User: The target is human ENPP4: LPPKLLLVSFDGFRADYLKNYEFPHLQNFIKEGVLVEHVKNVFITKTFPNHYSIVTGLYEESHGIVANSMYDAVTKKHFSDSNDKDPFWWNEAVPIWVTNQLQENRSSAAAMWPGTDVPIHDTISSYFMNYNSSVSFEERLNNITMWLNNSNPPVTFATLYWEEPDASGHKYGPEDKENMSRVLKKIDDLIGDLVQRLKMLGLWENLNVIITSDHGMTQCSQDRLINLDSCIDHSYYTLIDLSPVAAILPKINRTEVYNKLKNCSPHMNVYLKEDIPNRFYYQHNDRIQPIILVADEGWTIVLNESSQKLGDHGYDNSLPSMHPFLAAHGPAFHKGYKHSTINIVDIYPMMCHILGLKPHPNNGTFGHTKCLLVDQWCI

The starting binder is a nanobody: EVQLVESGGGVVQPGRSLRLSCAASGFTFDDYAMHWVRQAPGKGLEWIGNIYHSGSTFYNPSLKSLVTISRDDSTNTLYLQMNSLRAEDTAIYYCARGYTVYFRSGDYQTKFDYWGKGTLVTVSS

A model of the two together, with the target as the first chain:
């Protein structure tokens, strides 16, 4: 039988939610599989970049999805959630579903994973859903399981994306225990439904399942705002992205714009592109703007002084609050094994190994994840 | 049936303070964000601010120093405290129930599904 893999993301699932809330279904999943308690994601810690890093094994500068909002000065193209379909943005890398789709006697399927409704290198999964946040988890799961069970050539790699707990994390903030407990209980029920559905369809024993996320969430406050308009006139720059990492395209001399911004707030770091810390691996792409502003954790960069987010993400990827987890179950994985930390880019070469795919050049390290796998010597 | 009823409006002299109330019924008040919006004569709607069930408040930056929004979940009542009133604050003041949709991009959009009839505040000497 060809190996099969389902990759599931619950957006914004902070790693320490596992310790601070009850997840009977997820804990049963982990008990019979593996857990990585802490996944160090890529900077910036935003949804589109990190989902693409999972499936390419590349840092953002290398795969070209460097933020949720981007601008290319040569082509004059703009990328956003509502304007993400141009293959131009995605073609700087080859995601695993493209590599899998191109194998003889295999296909790929996707339920809402970022980028899966775009033809990348002229290739799109045989089965996919156009993104629509109104489609229920149950419908996404029904499509994925139907495609895994009834396709010719067989679907061997599938993705499933869900918007929670990210949306609720923005709405309530991670410190709102009452509301986050209700939200996270609902997510655990969805995980239970997923496992039960796979068992009922006879898929569970021969399917590898990875449950992970792209980033965490930190608490924001009206007391922690950085008002950009107080420091610099709008006429001096074009704003490509705002918070917590602002992307600034100067309209005048770059040094003059930098000097106006550098003392704006003690709670914000201002970087010329060449001065961005090397540990971010966030410098060598034309889509990264000449000046970026990085707010301290829990601080929000605003124009005219309003933000209705009580939680946010996108901050420094060294912050534990920005890190998700990874859990996995299936014939490729050990049972009852816990691992402390991997890098999010390490997931890609592991998935390629499970599927028997030759990975493209990437930033992941297979050795970091080999102890999760039954077919590897872990010493 | 959802109902929102504003009260406390009237004629007030410049420089004075005024507290508006909004009585809510027909829904679980403490599950919703509540908003204040005003409309000056001949002008469009101007959002004043909101308050979430958690007590967190957000304000229109141009009004932030002049207003305070609070709520009492035990009485299902929303309040707007306005200070140092000016003639330009003359408006109909509306209470609104809202909800905010948060997108995967981190953007959000606030929608209002129920409004009160409004209460008139006239600031004149």
């Amino acid at each position: 039988l060809p190996p099969k893999l389902l990759l599931v993301s619950f957006d914004g699932f902070r790693a320490d939610y596992l310790k601070n809330y009850e997840f009977p279904h997820l804990q049963n999943f982990i008990k019979e599989g593996v857990l990585v308690e802490h996944v160090k994601n890529v900077f910036i810690t935003k949804t589109f970049p990190n989902h693409y890093s999972i499936v390419t094994g590349l840092y953002e500068e290398s795969h070209g999805i460097v933020a949720n909002s981007m601008y290319d000065a040569v082509t004059k193209k703009h990328f956003s959630d509502s304007n993400d379909k141009d293959p131009f943005w995605w073609n700087e890398a080859v995601p695993i579903w493209v590599t899998n789709q191109l194998q003889e006697n295999r296909s790929s399927a996707a339920a809402m994973w970022p980028g899966t409704d775009v033809p990348i290198h002229d290739t799109i999964s045989s089965y996919f859903m156009n993104y629509n946040s109104s489609v229920s988890f149950e419908e996404r799961l029904n499509n994925i399981t139907m495609w895994l069970n009834n396709s010719n050539p067989p679907v061997t790699f599938a993705t499933l994306y869900w918007e929670e707990p990210d949306a609720s994390g923005h709405k309530y903030g991670p410190e709102d225990k009452e509301n986050m407990s209700r939200v996270l209980k609902k997510i655990d029920d969805l995980i239970g439904d997923l496992v039960q559905r796979l068992k009922m369809l006879g898929l569970w024993e021969n399917l590898n399942v990875i449950i992970t996320s792209d980033h965490g969430m930190t608490q924001c406050s009206q007391d922690r705002l950085i008002n950009l308009d107080s420091c610099i006139d709008h006429s001096y720059y074009t704003l490509i992205d705002l918070s917590p990492v602002a992307a600034i395209l100067p309209k005048i001399n770059r040094t003059e714009v930098y000097n106006k911004l550098k003392n704006c707030s003690p709670h914000m770091n201002v970087y010329l592109k060449e001065d961005i810390p090397n540990r971010f691996y966030y410098q060598h792409n034309d889509r990264i703007q000449p000046i970026i502003l990085v707010a301290d954790e829990g601080w929000t960069i605003v124009l005219n002084e309003s933000s209705q987010k009580l939680g946010d993400h996108g901050y420094d990827n060294s912050l534990p609050s920005m890190h998700p987890f990874l859990a996995a179950h299936g014939p490729a994985f050990h049972k009852g094994y816990k691992h402390s930390t991997i890098n999010i880019v390490d997931i890609y070469p592991m998935m390629c190994h499970i599927l028997g795919l030759k990975p493209h050049p990437n930033n992941g390290t297979f050795g970091h994840t080999k102890c999760l796998l039954v077919d590897q010597w872990c010493i | 049936e959802v109902q929102l009823v504003e009260s406390g409006g009237g004629v007030v002299q410049p420089g004075r303070s005024l507290r508006l109330s909004c009585a809510a019924s027909g829904f679980t008040f403490d599950d919703y964000a509540m908003h204040w919006v005003r409309q000056a004569p001949g002008k469009g709607l101007e959002w004043i601010g909101n308050i979430y069930h958690s007590g967190s408040t957000f304000y229109n930056p141009s009004l932030k120093s002049l207003v305070t929004i609070s709520r009492d979940d035990s009485t299902n009542t929303l309040y707007l405290q306005m200070n140092s009133l000016r003639a330009e604050d003359t408006a109909i003041y509306y209470c609104a129930r809202g909800y905010t949709v948060y997108f995967r991009s981190g953007d959000y959009q606030t929608k209002f599904d129920y409004w009160g009839k409004g209460t008139l505040v006239t600031v004149s000497s």

How does it sit on the target?

Reply: It has no reliably predicted position. All structures and binding effects here are computed estimates, untested by experiment. Numbering runs sequentially along each chain rather than following an antibody scheme.

User: The first trial is Gln109Glu, in the binder's CDR3 loop. Could it weaken the interaction?

Reply: Unlikely; it is predicted to strengthen it. This design becomes the template, the best so far, on which further edits are made. Its placement remains uncertain, so no contact explains the gain.

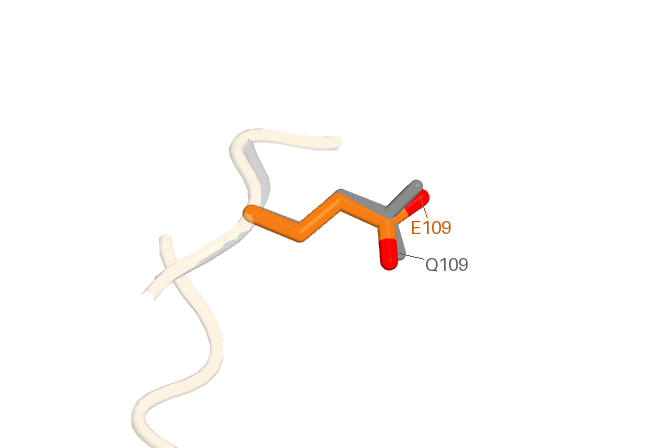
Gln109Glu, with the old side chain gray and the new one orange; target residues, blue in close-ups, are too distant to appear. In every panel, a dashed line is a polar contact in that particular model; the discussion ignores those that don't recur across predictions.

User: Does Phe103Leu in CDR3, with the reversal Glu109Gln, compromise recognition?

Reply: Yes, predicted recognition suffers, and the template stays. Undoing the earlier edit may be responsible, but there is no dependable pose to consult.

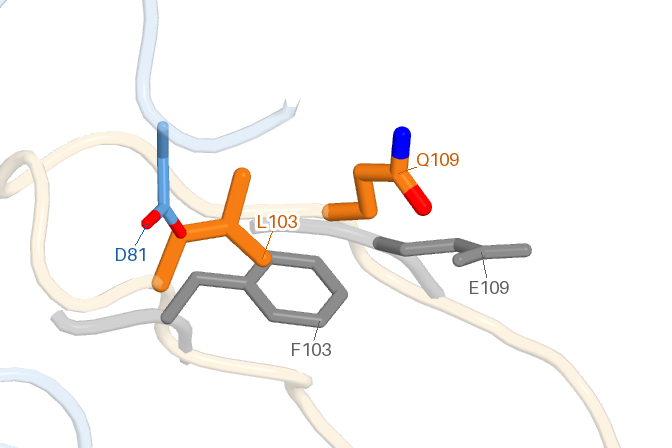
Phe103Leu and Glu109Gln, with target Asp81.

User: What do Tyr52Asn in CDR2 and Tyr102Leu and Phe103Asn in CDR3 do to the strength of the complex?

Reply: Nothing notable is predicted, so they are dropped. The binder still has no settled position.

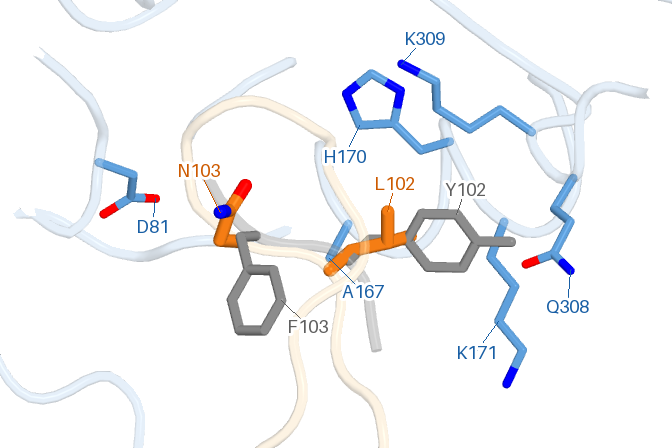
Tyr102Leu and Phe103Asn, with target Asp81, Ala167, His170, Lys171, Gln308 and Lys309.

User: Do His53Glu and Thr57His in CDR2, with Tyr102Trp, give the target a stronger partner than the template?

Reply: Yes, a stronger predicted partner, and all three carry forward. A pose now emerges: Glu53 forms a salt bridge with target Lys171, while Trp102 rests against target Ala167, His170, Lys171 and Lys309. His57 makes no consistent contact. The charge pairing and the broad indole ring, suited to lysine's hydrocarbon stem, plausibly help, though neither is isolated.

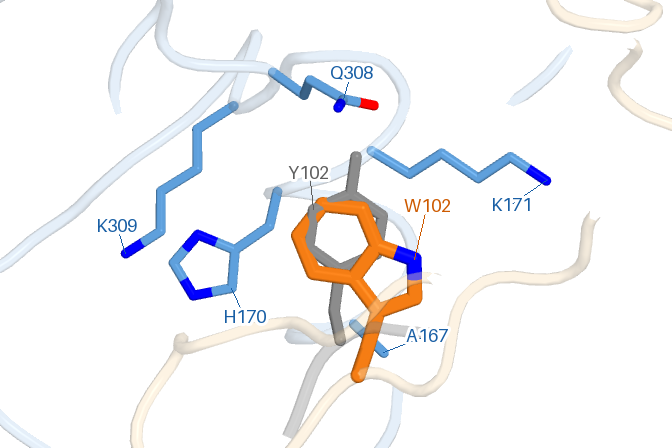
Tyr102Trp, with target Ala167, His170, Lys171, Gln308 and Lys309.

User: Next come Trp102His, Phe103His, Arg104Trp and Gly106His. Trp102 occupies that patch, and Phe103 grazes target Asp81 and Asp166. Arg104 pairs with target Asp81 and Asp84 and lies against target Phe48, Tyr131 and Tyr161. Gly106's backbone hydrogen-bonds to target Lys309. Could these edits weaken the interaction?

Reply: Yes, predicted binding falls sharply, and they are discarded. The pose becomes uncertain again. Losing arginine's salt bridges and shrinking the ring at 102 are likely costs, but the four edits cannot be separated.

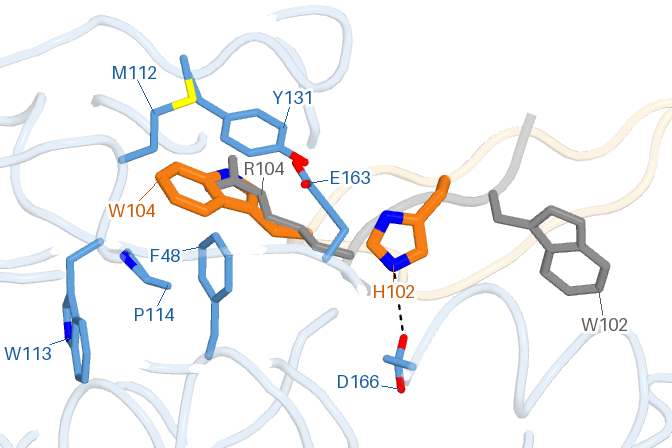
Arg104Trp and Trp102His, with target residues including Phe48, Tyr131 and Asp166.

User: Do Tyr99Glu, Phe103Leu, Asp107Glu and Glu109Gln, all in CDR3, compromise recognition? Tyr99 and Glu109 have no lasting contacts, Phe103 has its glancing ones, and Asp107 just reaches target Lys309.

Reply: No, predicted recognition improves, making this the template. Glu107 forms a salt bridge with target Lys309, probably because its extra methylene adds reach. Leu103 grazes the same aspartates, while Glu99 and Gln109 engage nothing steadily. The bridge is a plausible but unisolated cause.

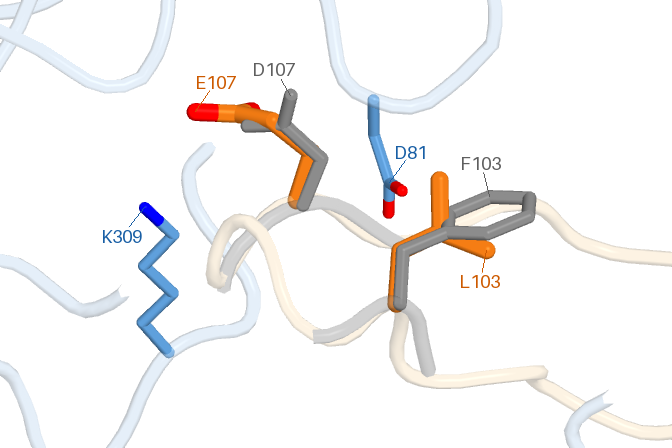
Phe103Leu and Asp107Glu, with target Asp81 and Lys309.

User: What do Ser54Thr and Glu107Arg do to the complex? Ser54, in CDR2, has no regular partner, and Glu107 holds that bridge.

Reply: Its modelled strength hardly changes, so the template stays. Thr54 meets target Tyr172, and Arg107 bridges to target Asp81 instead, while binder Arg104 loses some contact with that aspartate. These and other gains and losses may cancel.

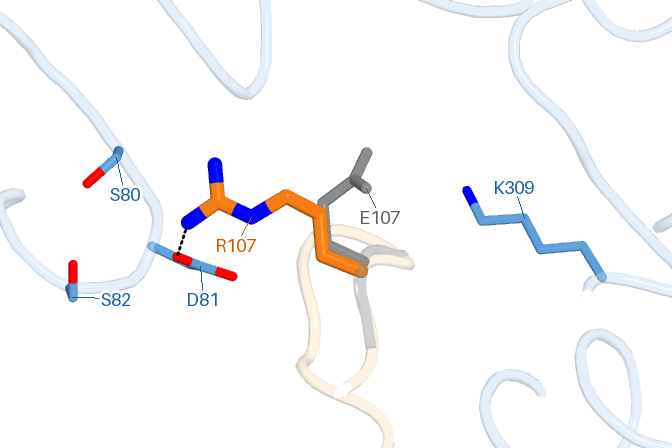
Glu107Arg, with target Ser80, Asp81, Ser82 and Lys309.

User: Would His57Lys with Lys111Gly make a stronger partner? In this template, His57's backbone hydrogen-bonds to target Gln222, while Lys111 in CDR3 has no stable contact.

Reply: No, a much weaker one is predicted, and neither edit is kept. Neither new residue engages the target, and binder Tyr52 loses its packing against target Lys171. Those losses, or glycine loosening the loop, could be responsible.

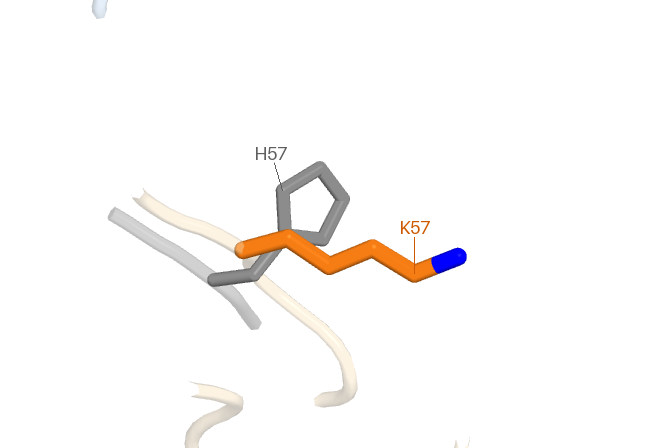
His57Lys, with no target residue near enough to draw.

User: Could His57Lys weaken the interaction when paired with Thr100His? His57 has that backbone bond, and Thr100 in CDR3 touches nothing consistently.

Reply: Yes, predicted binding weakens greatly, so the template stands. Lys57 again lacks the bond, and His100 only brushes target Gln308. Despite new contacts elsewhere, binder Tyr108 loses its hydrogen bond to target Gln308's backbone and its packing on target Lys309, suggesting that this patch is disturbed.

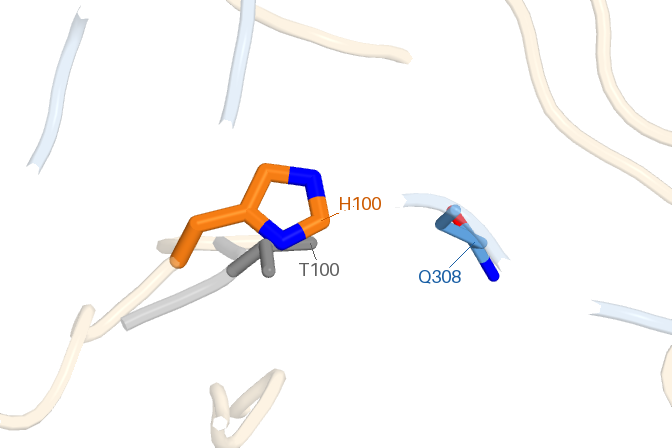
Thr100His, with target Gln308.

User: Does His57Lys with Ala33Thr and Thr110Ile compromise recognition? Unlike His57, neither Ala33 in CDR1 nor Thr110 in CDR3 has a steady contact.

Reply: No, recognition is predicted to improve, and all three enter the template. Ile110 lightly touches target Gln308, while Thr33 and Lys57 have no firm partners. Binder Tyr52 shifts its hydrogen bond to target Gln308's backbone, and binder Glu53 gains one to target Tyr172. Since Lys57 also appeared in two large losses, its companions may supply the benefit.

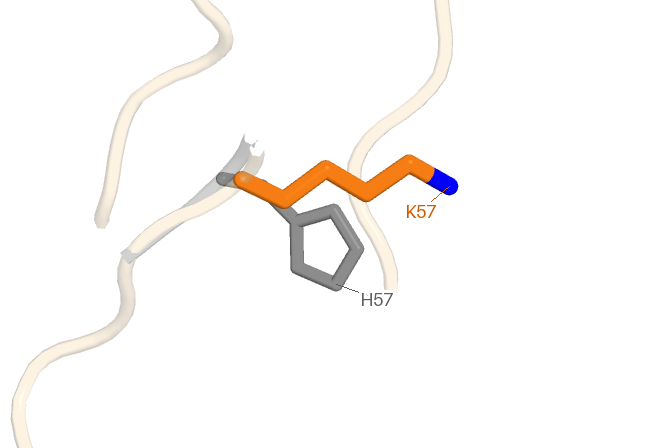
His57Lys, with no target residue within drawing range.

User: What does Leu103Lys do to the complex alongside the reversals Thr33Ala and Ile110Thr? Leu103 skims target Asp81 and Asp166, Ile110 skims target Gln308, and Thr33 has no partner.

Reply: The set weakens the modelled complex and is dropped. Lys103 only skims those acids too, forming no salt bridge, and the reverted residues make no steady contact. The two hydrogen bonds just gained disappear, as does binder Arg104's bond to target Asp81's backbone, which may explain the decline.

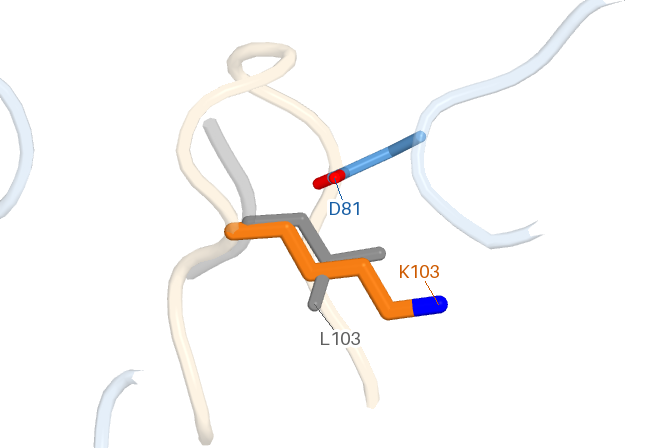
Leu103Lys, with target Asp81.

User: Do Thr33Ala and Ile110Thr make a stronger partner with Lys57Arg, which replaces an unengaged lysine?

Reply: No, a slightly weaker one is predicted, leaving the template unchanged. Arg57 finds no partner either. The light touch at 110 and the same bonds from binder Tyr52 and Glu53 vanish, so the reversals may account for the dip.

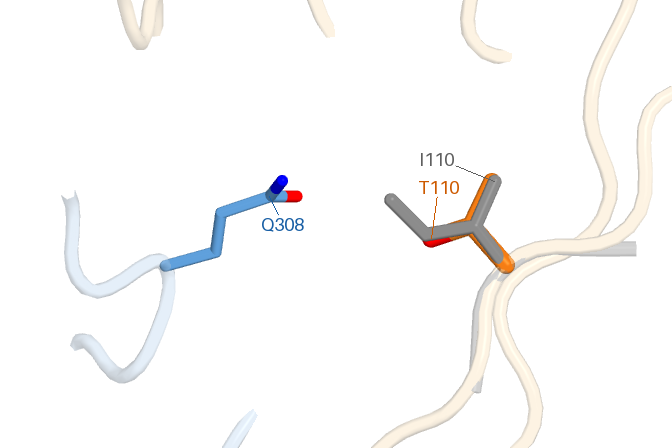
Ile110Thr, with target Gln308.

User: Could Thr33Ala and Ile110Thr weaken the interaction alongside Val101Tyr? Val101, in CDR3, has no persistent contact.

Reply: Yes, predicted binding slips slightly, and the template stays. Tyr101 adds no contact, and binder Tyr52 again trades its bond to target Gln308's backbone for one to the side chain. The recurring pattern suggests that Thr33, Ile110 or both are useful.

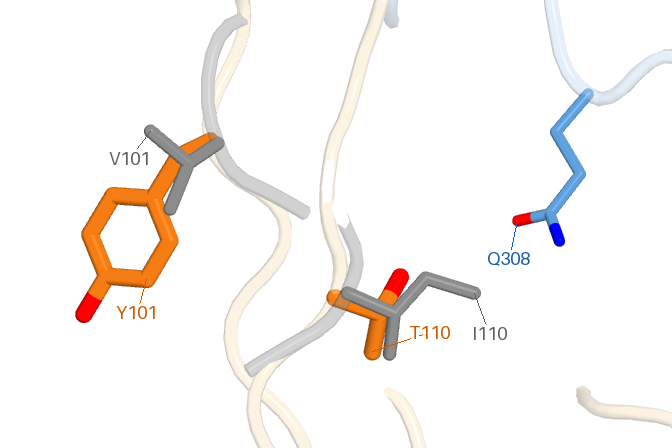
Ile110Thr and Val101Tyr, with target Gln308.

User: Do Ser54Thr, Thr100Val, Val101Thr and Lys111Glu compromise recognition? Ser54 now lies against target Tyr172, and the others have no regular contacts.

Reply: No, predicted recognition improves slightly, and this becomes the template. Thr54 stays against target Tyr172, while the other three remain unengaged. Target Gln308 gains packing from binder Trp102 and Ile110 and a side-chain hydrogen bond from binder Tyr52. A subtle settling of the loops may be the cause, though no single edit can be credited.

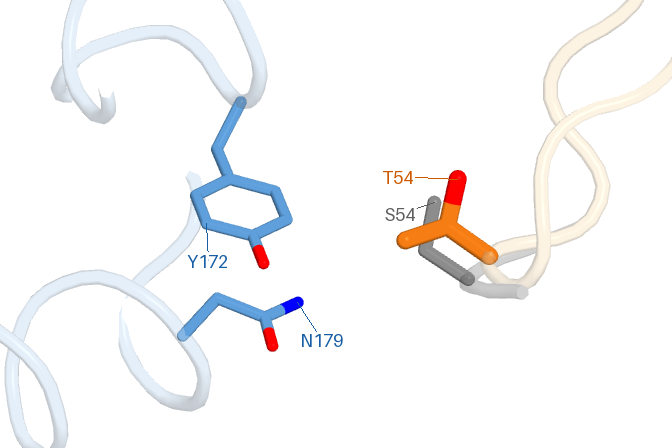
Ser54Thr, with target Tyr172 and Asn179.

User: What do Trp102Met and Glu107Trp do to the complex? Trp102 contacts target Ala167, His170, Lys171, Gln308 and Lys309, and Glu107 pairs with that last lysine.

Reply: They are predicted to weaken it severely and are discarded. Met102 keeps the patch except target Gln308, but Trp107 makes no lasting contact. Binder Arg104 also loses hydrogen bonds to target Asp81 and sits near the like-charged target Lys85. The lost bridge and smaller packing surface probably both matter.

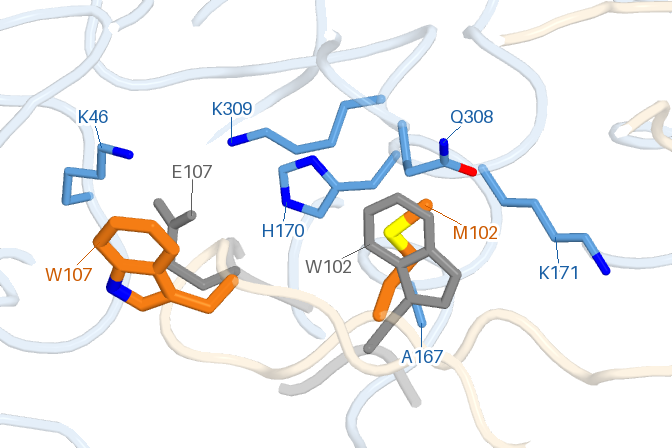
Trp102Met and Glu107Trp, with target Lys46, Ala167, His170, Lys171, Gln308 and Lys309.

User: Which design is best overall?

Reply: The current template: EVQLVESGGGVVQPGRSLRLSCAASGFTFDDYTMHWVRQAPGKGLEWIGNIYETGSKFYNPSLKSLVTISRDDSTNTLYLQMNSLRAEDTAIYYCARGEVTWLRSGEYQIEFDYWGKGTLVTVSS

It carries Ala33Thr, His53Glu, Ser54Thr, Thr57Lys, Tyr99Glu, Thr100Val, Val101Thr, Tyr102Trp, Phe103Leu, Asp107Glu, Thr110Ile and Lys111Glu. Its predicted binding is far better than the start's, with moderate confidence in the interface.

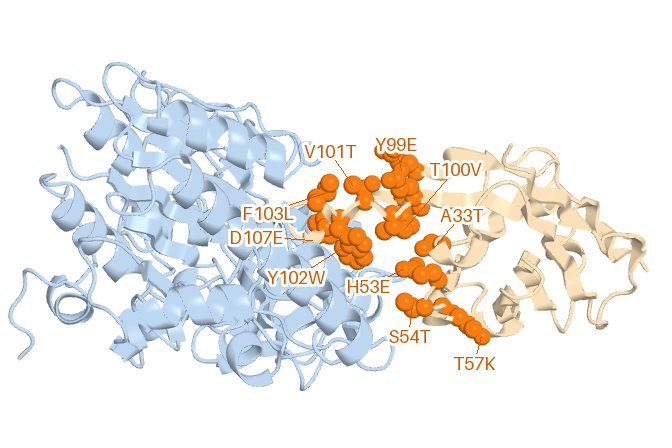
The final complex, with the target pale blue, the binder pale orange and side chains that differ from the start as orange spheres.

User: What does this target want from a binder?

Reply: The predictions favor a CDR3 with a large aromatic at 102, against target Ala167, His170 and Lys171, and arginine at 104, pairing with target Asp81 and Asp84 beside aromatic rings. Small binder residues Ser105 and Gly106 add backbone hydrogen bonds. Glutamates at binder positions 53 and 107 complement target Lys171 and Lys309, and serine or threonine at 54 fits against target Tyr172.

Around target Gln308, they favor hydrogen bonds from binder Asn50, Tyr52 and Tyr108, with hydrophobic packing from binder Phe58 and Ile110.

Although the evidence comes from combined edits, they argue against replacing the binder's Trp102 or Arg104, placing tryptophan at 107, reverting 33 and 110 together, or pairing Lys57 with His100 or Gly111.